# Mutating a nanobody against a bacterial ASCH domain

The target is a bacterial ASCH domain-containing protein.

Target sequence: MKKYPAISIVSPNGENIARGIKTIEVRSWKPTIDLNTDLVIVENEIFLRGLGQTDPNARAVAIVKIRNIREFTEDDIQAACASYWQEGYYSWELYDIRPLSTKPKVMAKRGIYEVSI

Starting nanobody, numbered sequentially along the chain: QVQLQESGGGLVQAGGSLRLSCAASGRTDSIFYMGWFRQAPGKEREFVAAIFSRNDSTNYADSVKGRFTISRDNAKNTVYLQMNSLKPEDTAVYYCAARALTSTGRNKLYWGQGTQVTVSS

Predicted starting complex, target first:
Amino acid sequence: MKKYPAISIVSPNGENIARGIKTIEVRSWKPTIDLNTDLVIVENEIFLRGLGQTDPNARAVAIVKIRNIREFTEDDIQAACASYWQEGYYSWELYDIRPLSTKPKVMAKRGIYEVSI
Amino acid sequence: QVQLQESGGGLVQAGGSLRLSCAASGRTDSIFYMGWFRQAPGKEREFVAAIFSRNDSTNYADSVKGRFTISRDNAKNTVYLQMNSLKPEDTAVYYCAARALTSTGRNKLYWGQGTQVTVSS
Repeated sequence: MKKYPAISIVSPNGENIARGIKTIEVRSWKPTIDLNTDLVIVENEIFLRGLGQTDPNARAVAIVKIRNIREFTEDDIQAACASYWQEGYYSWELYDIRPLSTKPKVMAKRGIYEVSI
Repeated sequence: QVQLQESGGGLVQAGGSLRLSCAASGRTDSIFYMGWFRQAPGKEREFVAAIFSRNDSTNYADSVKGRFTISRDNAKNTVYLQMNSLKPEDTAVYYCAARALTSTGRNKLYWGQGTQVTVSS
């Protein structure tokens, strides 16, 4: 097993990344990991709102890298699979998308955390 | 700009096979992803299979795993969907999709016009 940084994305947007439908992740914050570093995408079913909330039934669905972090714009809505645009958000441009066919079960957490897969 | 043209659809009996092709033309050197989606009447378009050109990683919908195989030509601008053990539930219009970088370094999702696959029982 190998350790990776991970983020959680609510269904179906984790699978949308693994399926090439979504290539931009939108957050109001910038990631604490370096660009071009392997990042595991964990898909969970529930929106994690509170500090310490987890989802034990989540699955790792892809490994990606972040190419660039820039201002979220209306031109990003389709690639982000976003419902709308709002100022103050960042687009994380994803590349080197590697779907995980085994979809190992993981504990989803808020922010960036570590998983072993 | 990228244009996608599907071919190979048709009528087939359950248990049979078809091979779909999707040829890309135009500004094809920036394509990094190609995939297949399908839409049955009255249903939303759904993912079938994809291939990422950087590493040839593939992904399949659960409903087609073990029956369908996506592959691409050495020319890199054509992908295939080999569909074996076809079921009536596979009846749909099949759409090719591709992602390509634009001149500004963003990427765009392009769609073909679709090809009909009808699986009779």

All structures and binding effects described here are computed, and none has been measured.

## Trial 1: Y33D

Binder Tyr33, in CDR1, lies against target Arg19 and Gly20 and hydrogen-bonds to the Arg19 backbone. Replacing it with aspartate has a strongly negative predicted effect, and the starting design remains the running best. The variant cannot be placed reliably on the target. An acid might seem a natural partner for arginine, but aspartate probably lacks both the reach and the flat surface that tyrosine supplies.

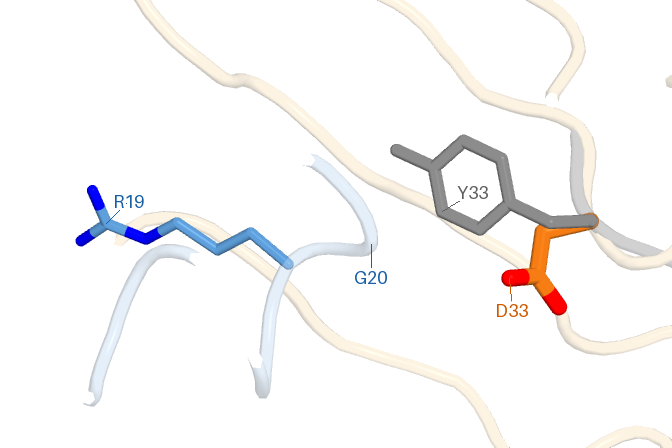
Y33D is laid onto the earlier design's pose near target Arg19 and Gly20, with the old side chain in gray, the new one in orange and target residues in blue. Only one of the repeated predictions is pictured each time, with dashes for its possible hydrogen bonds; the text follows the consensus of the predictions, so the two can differ.

## Trial 2: R106Y

In CDR3, binder Arg106 forms salt bridges with target Asp75 and Asp76 and a hydrogen bond with Thr73, but also sits near the like charge of target Arg70. The tyrosine variant is a better predicted binder and becomes the running best. Tyr106 only grazes Arg70, Asp75 and Asp76. Relief of charge repulsion may help, though these faint contacts do not settle the cause. The salt bridges appear dispensable.

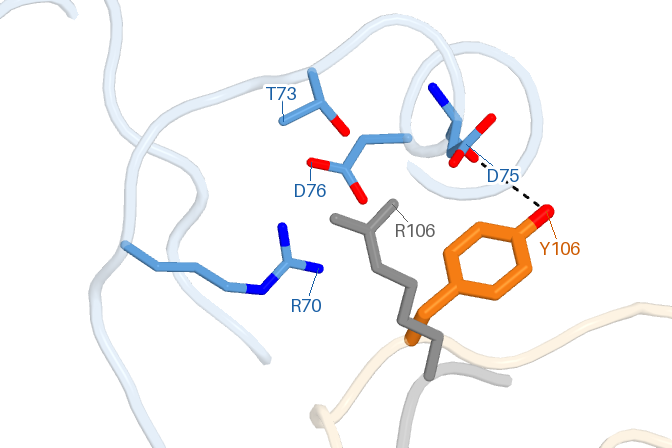
R106Y is shown with target Arg70, Thr73, Asp75 and Asp76.

## Trial 3: T102D

Binder Thr102, also in CDR3, has no lasting contact with the target. With aspartate here, the design scores far below the running best, and the mutation is dropped. No dependable binding pose emerges. Direct contacts do not explain the loss, although the new charge or a changed loop shape could be responsible.

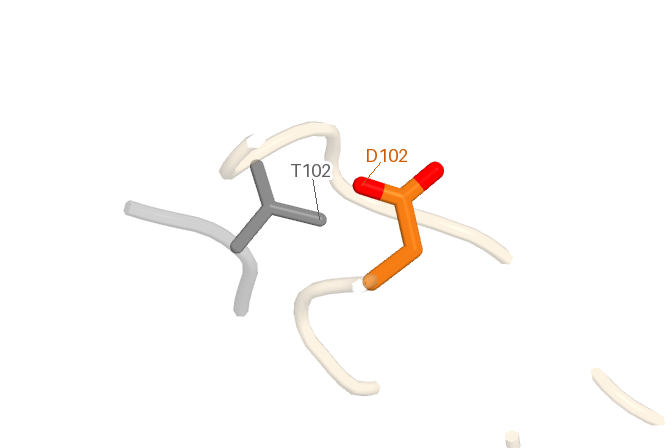
T102D is laid onto the earlier design's pose, with no target residue close enough to be drawn.

## Trial 4: R99I

Binder Arg99, in CDR3, hydrogen-bonds to the backbone of target Gly20 and Ile21 and rests against Thr23 and Ala79. Isoleucine makes a much poorer predicted binder, so the arginine stays. The variant's position on the target is uncertain. A short, branched hydrocarbon cannot donate side-chain hydrogen bonds, which probably leaves this target loop without an important partner.

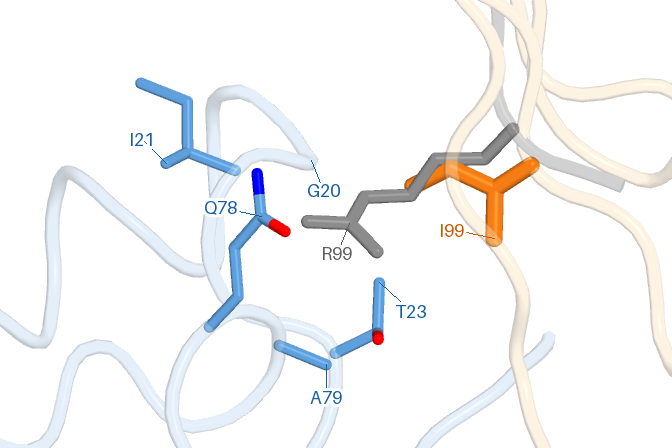
R99I is shown with target Gly20, Ile21, Thr23, Gln78 and Ala79.

## Trial 5: N107D

Binder Asn107, in CDR3, makes a hydrogen bond to target Thr23. Changing it to aspartate has a positive predicted effect, and the running best now carries R106Y and N107D.

Asp107 keeps the bond to Thr23. Elsewhere, binder Tyr106 settles against target Arg70 and binder Leu109 against target Gln78, while binder Arg99 loses its bond to the target's Gly20 backbone. Aspartate has nearly the shape of asparagine, and its charged carboxylate may be a stronger hydrogen-bond acceptor. The neighboring adjustments could also contribute.

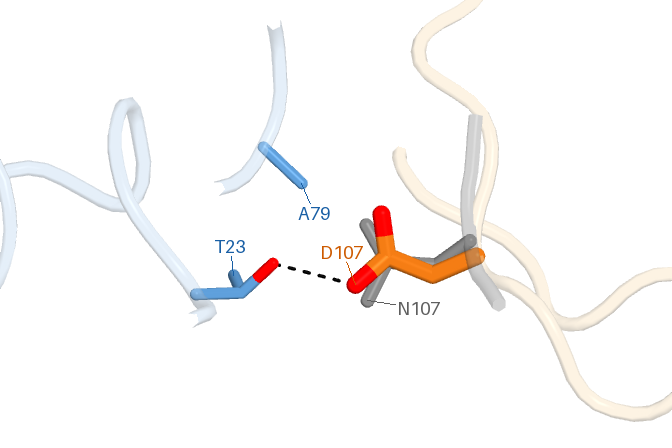
N107D is shown with target Thr23 and Ala79.

## Trial 6: R54Y and Y106R

Binder Arg54, in CDR2, lies against target Tyr95 and Asp96 and forms a salt bridge with the latter. Binder Tyr106 contacts target Arg70 and Asp76. This trial puts tyrosine at 54 and restores arginine at 106. The pair scores above the running best and is carried forward together with Asp107.

Tyr54 rests against target Asp96 and Ile97 and hydrogen-bonds to the backbone of both, while Arg106 only brushes target Asp75. The close fit at 54 is a plausible source of the gain, but the mutations arrive together and neither can be credited alone.

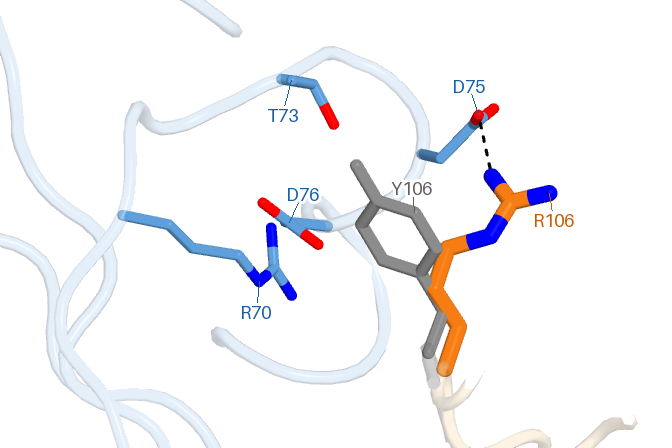
Y106R is shown with target Arg70, Thr73, Asp75 and Asp76.

## Trial 7: L109E

Binder Leu109, in CDR3, leans on target Gln78. The glutamate variant scores far below the running best and is set aside. Glu109 gains a hydrogen bond to Gln78, but binder Arg99 loses its bonds to Gln78 and to the target's Ile21 backbone. The acid may compete for Gln78 or draw the arginine out of place. A new hydrogen bond can thus come at the expense of more useful ones nearby.

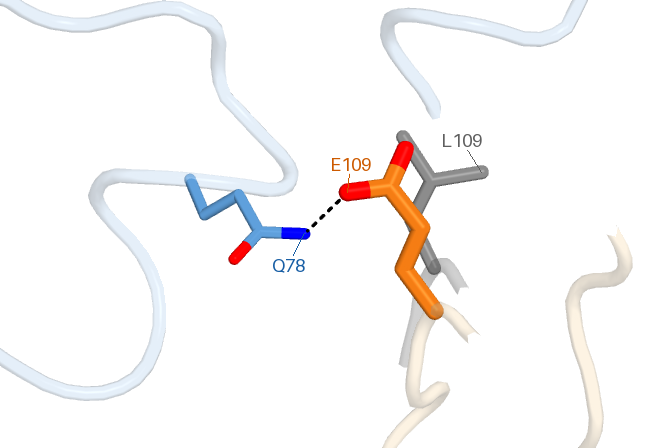
L109E is shown with target Gln78.

## Trial 8: S57Y

Binder Ser57, in CDR2, makes only glancing contact with target Ile97, Arg98 and Pro99. Tyrosine leaves predicted binding about the same, and the running best keeps serine. The new ring lies against target Arg98 and Pro99. There is evidently room for a large side chain, but covering more of this surface seems to add little.

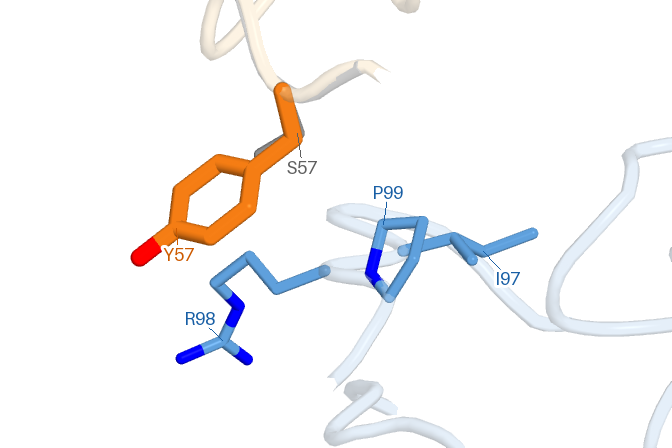
S57Y is shown with target Ile97, Arg98 and Pro99.

## Trial 9: F52Y and D107Q

Binder Phe52, in CDR2, nestles against target Gly20, Ile97 and Pro99, while binder Asp107 hydrogen-bonds to target Thr23. They become tyrosine and glutamine, respectively. The double mutant is a much poorer predicted binder, and neither mutation is kept.

The modelling gives no trustworthy arrangement of the complex. An added hydroxyl at 52 might crowd a largely nonpolar site, and the longer, neutral glutamine might miss Thr23. Either or both could account for the loss.

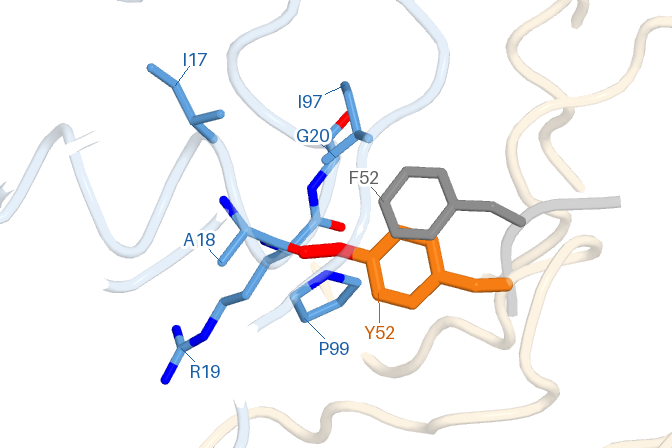
F52Y is shown with target Ile17, Ala18, Arg19, Gly20, Ile97 and Pro99.

## Trial 10: N59L

Binder Asn59, in CDR2, hydrogen-bonds to the backbone of target Ala18 and touches target Pro99. The predicted effect of leucine is negative, so asparagine is retained. Leu59 contacts target Ala18, Arg19, Pro99 and Ser101, and binder Arg99 regains its bond to the target's Gly20 backbone. Leucine cannot supply the hydrogen bond to Ala18, however, and the broader packing apparently fails to compensate.

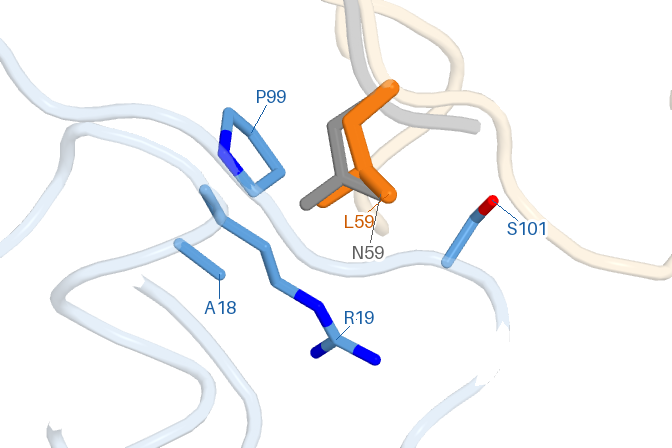
N59L is shown with target Ala18, Arg19, Pro99 and Ser101.

## Trial 11: R99I

In the running best, now bearing Tyr54 and Asp107, binder Arg99 lies against target Thr23 and hydrogen-bonds to Thr23, Gln78 and the Ile21 backbone. Isoleucine in this background scores far below arginine and is rejected. As in trial 4, the variant has no well-defined pose. The mutations adopted since then do not appear to relieve the need for this polar network.

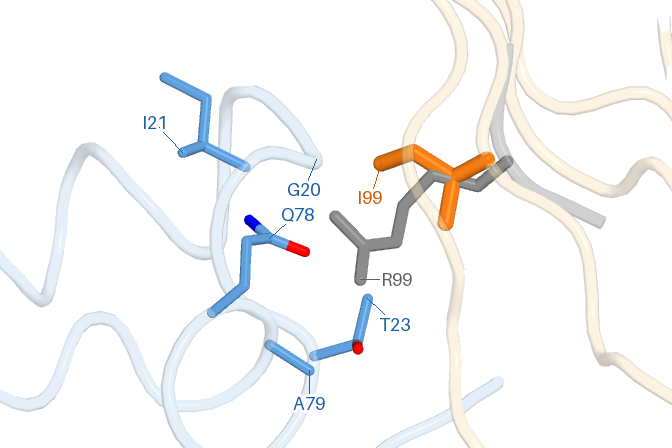
R99I is laid onto the earlier design's pose near target Gly20, Ile21, Thr23, Gln78 and Ala79.

## Trial 12: Y33H

Binder Tyr33 still covers target Arg19 and Gly20 and bonds to the Arg19 backbone. With histidine, the design is a much poorer predicted binder, and the running best is unchanged. The variant cannot be docked with any certainty. Histidine is aromatic and can form hydrogen bonds, but it is shorter than tyrosine. Taken with Y33D, this suggests that the site needs the full ring and the hydroxyl at its tip.

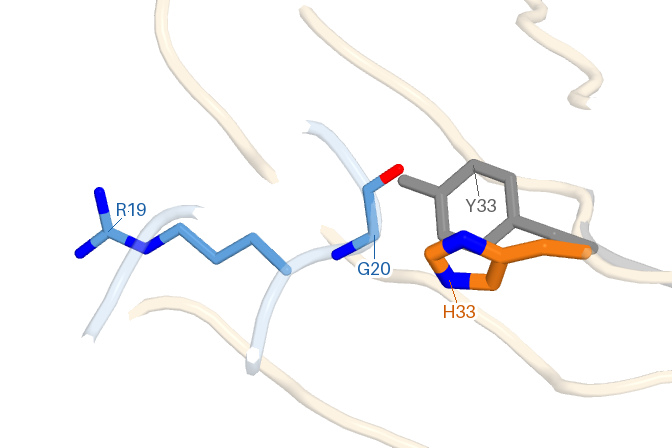
Y33H is laid onto the earlier design's pose near target Arg19 and Gly20.

## Trial 13: S57G

Binder Ser57 skims target Ile97, Arg98 and Pro99. Removing its side chain has a negative predicted effect, so serine stays. Gly57 keeps only a faint contact with Pro99, while binder Tyr54 gains contact with target Tyr95 and binder Asn55 with target Arg98. These changes do not readily explain the decline. Since both serine and tyrosine are tolerated, glycine may make CDR2 too flexible.

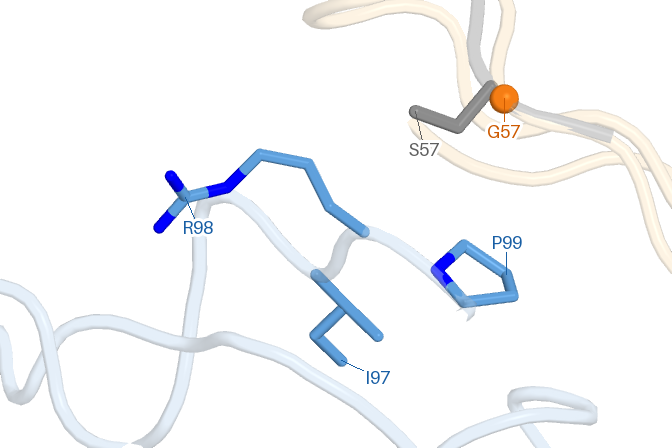
S57G is shown with target Ile97, Arg98 and Pro99.

## Trial 14: R106K

Binder Arg106 has just a slight contact with target Asp75. Lysine scores about level with the running best and is not adopted. Lys106 forms a salt bridge with Asp75 but also lies against the positively charged target Arg70, and binder Tyr54 picks up contact with target Tyr95. Attraction and repulsion may roughly cancel on this patch of mixed charge.

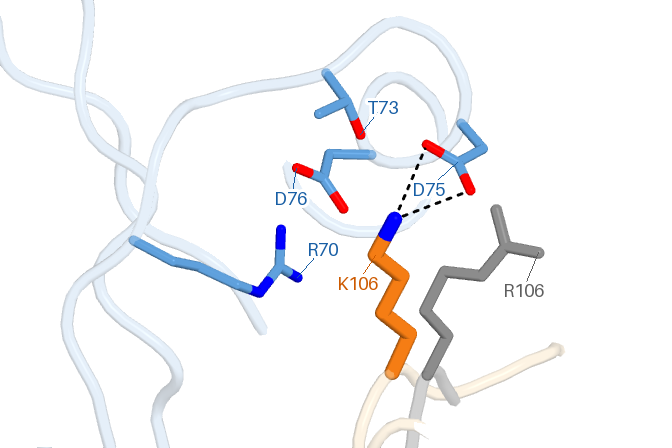
R106K is shown with target Arg70, Thr73, Asp75 and Asp76.

## Trial 15: D107R

Binder Asp107 holds a hydrogen bond to target Thr23. The predicted effect of substituting arginine is strongly negative, and aspartate remains. No reliable pose is found for the variant. Arginine reverses the charge, adds bulk and replaces an acceptor with a donor, any of which could upset a site that accommodates the compact asparagine and aspartate.

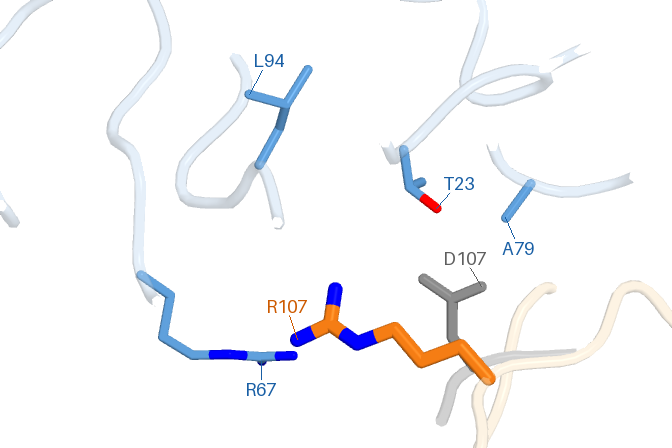
D107R is laid onto the earlier design's pose near target Thr23, Arg67, Ala79 and Leu94.

## Trial 16: Y54L

Binder Tyr54 lies along target Asp96 and Ile97, hydrogen-bonding to their backbone. Leucine makes no appreciable difference to predicted binding, and the running best retains tyrosine. Leu54 rests against target Tyr95 and Asp96, and binder Asn55 gains contact with target Arg98. The backbone bonds of Tyr54 therefore seem replaceable, and a bulky, uncharged side chain may be enough here.

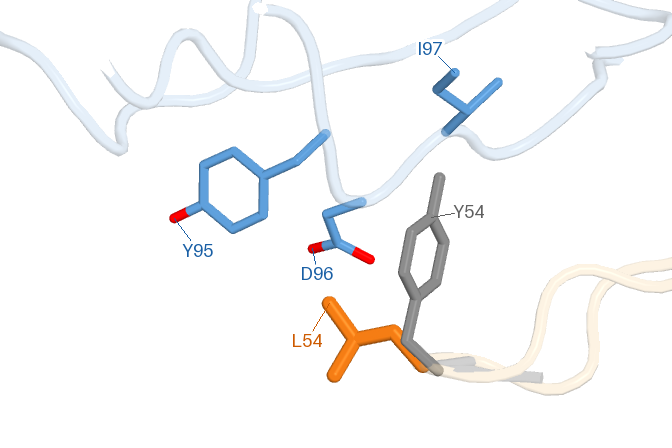
Y54L is shown with target Tyr95, Asp96 and Ile97.

## Trial 17: R99L

Binder Arg99 links target Thr23, Gln78 and the Ile21 backbone through hydrogen bonds. The leucine variant scores far below the running best and is discarded. Its placement on the target is unresolved. Leucine branches differently from isoleucine yet also fails, which points to the loss of arginine's reach, charge and hydrogen-bond donors as the likely cause.

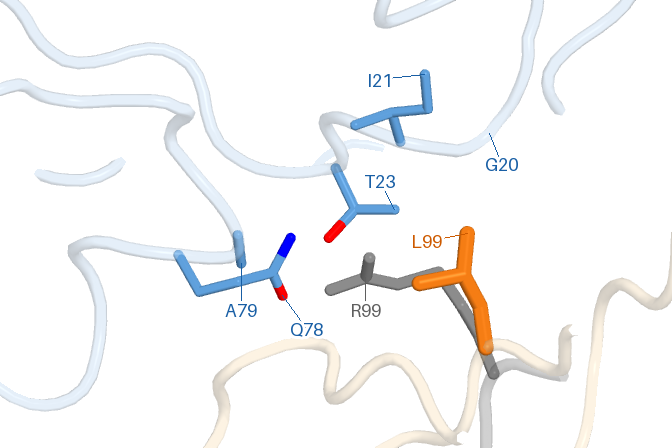
R99L is shown with target Gly20, Ile21, Thr23, Gln78 and Ala79.

## The final design

The best design overall comes from trial 6 and differs from the start by R54Y and N107D, with position 106 back to arginine. It is a much better predicted binder than the starting nanobody, and its interface is modelled with confidence.

Final sequence: QVQLQESGGGLVQAGGSLRLSCAASGRTDSIFYMGWFRQAPGKEREFVAAIFSYNDSTNYADSVKGRFTISRDNAKNTVYLQMNSLKPEDTAVYYCAARALTSTGRDKLYWGQGTQVTVSS

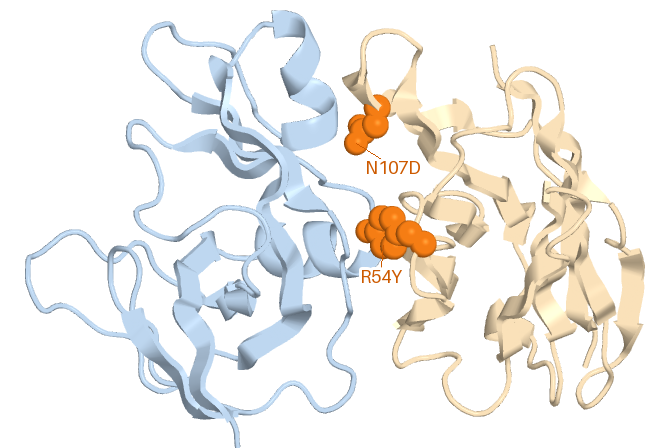
The whole final complex is shown with the target in pale blue, the binder in pale orange and the side chains that differ from the start as orange spheres.

## What this target wants from a binder

The predictions favor precise polar contacts along the target stretch from Ala18 to Thr23, many of them to its backbone. Binder Tyr33 and Arg99 appear central, since every replacement tried causes a large predicted loss. Position 59 prefers the hydrogen-bonding asparagine to leucine, and position 107 does best with a short, acidic acceptor for target Thr23.

Nonpolar packing surrounds these bonds. Binder Phe52 meets target Gly20, Ile97 and Pro99, and Leu109 meets target Gln78. Binder Phe32, Phe37 and Phe47 cover target Thr23, Ile21 and Arg19, respectively. None of these phenylalanines is tested alone, so their importance rests on the modelled structure. Near target Asp96, binder Asn55 supplies hydrogen bonds, and tyrosine or leucine serves about equally at 54.

Binder positions 57 and 106 allow more freedom, with little predicted reward for extra bulk at the former or a salt bridge at the latter. The predictions argue against shortening Tyr33, putting hydrocarbon side chains at 59 or 99, adding acids at 102 or 109, and placing glycine at 57 or arginine at 107. They also disfavor combining F52Y with D107Q.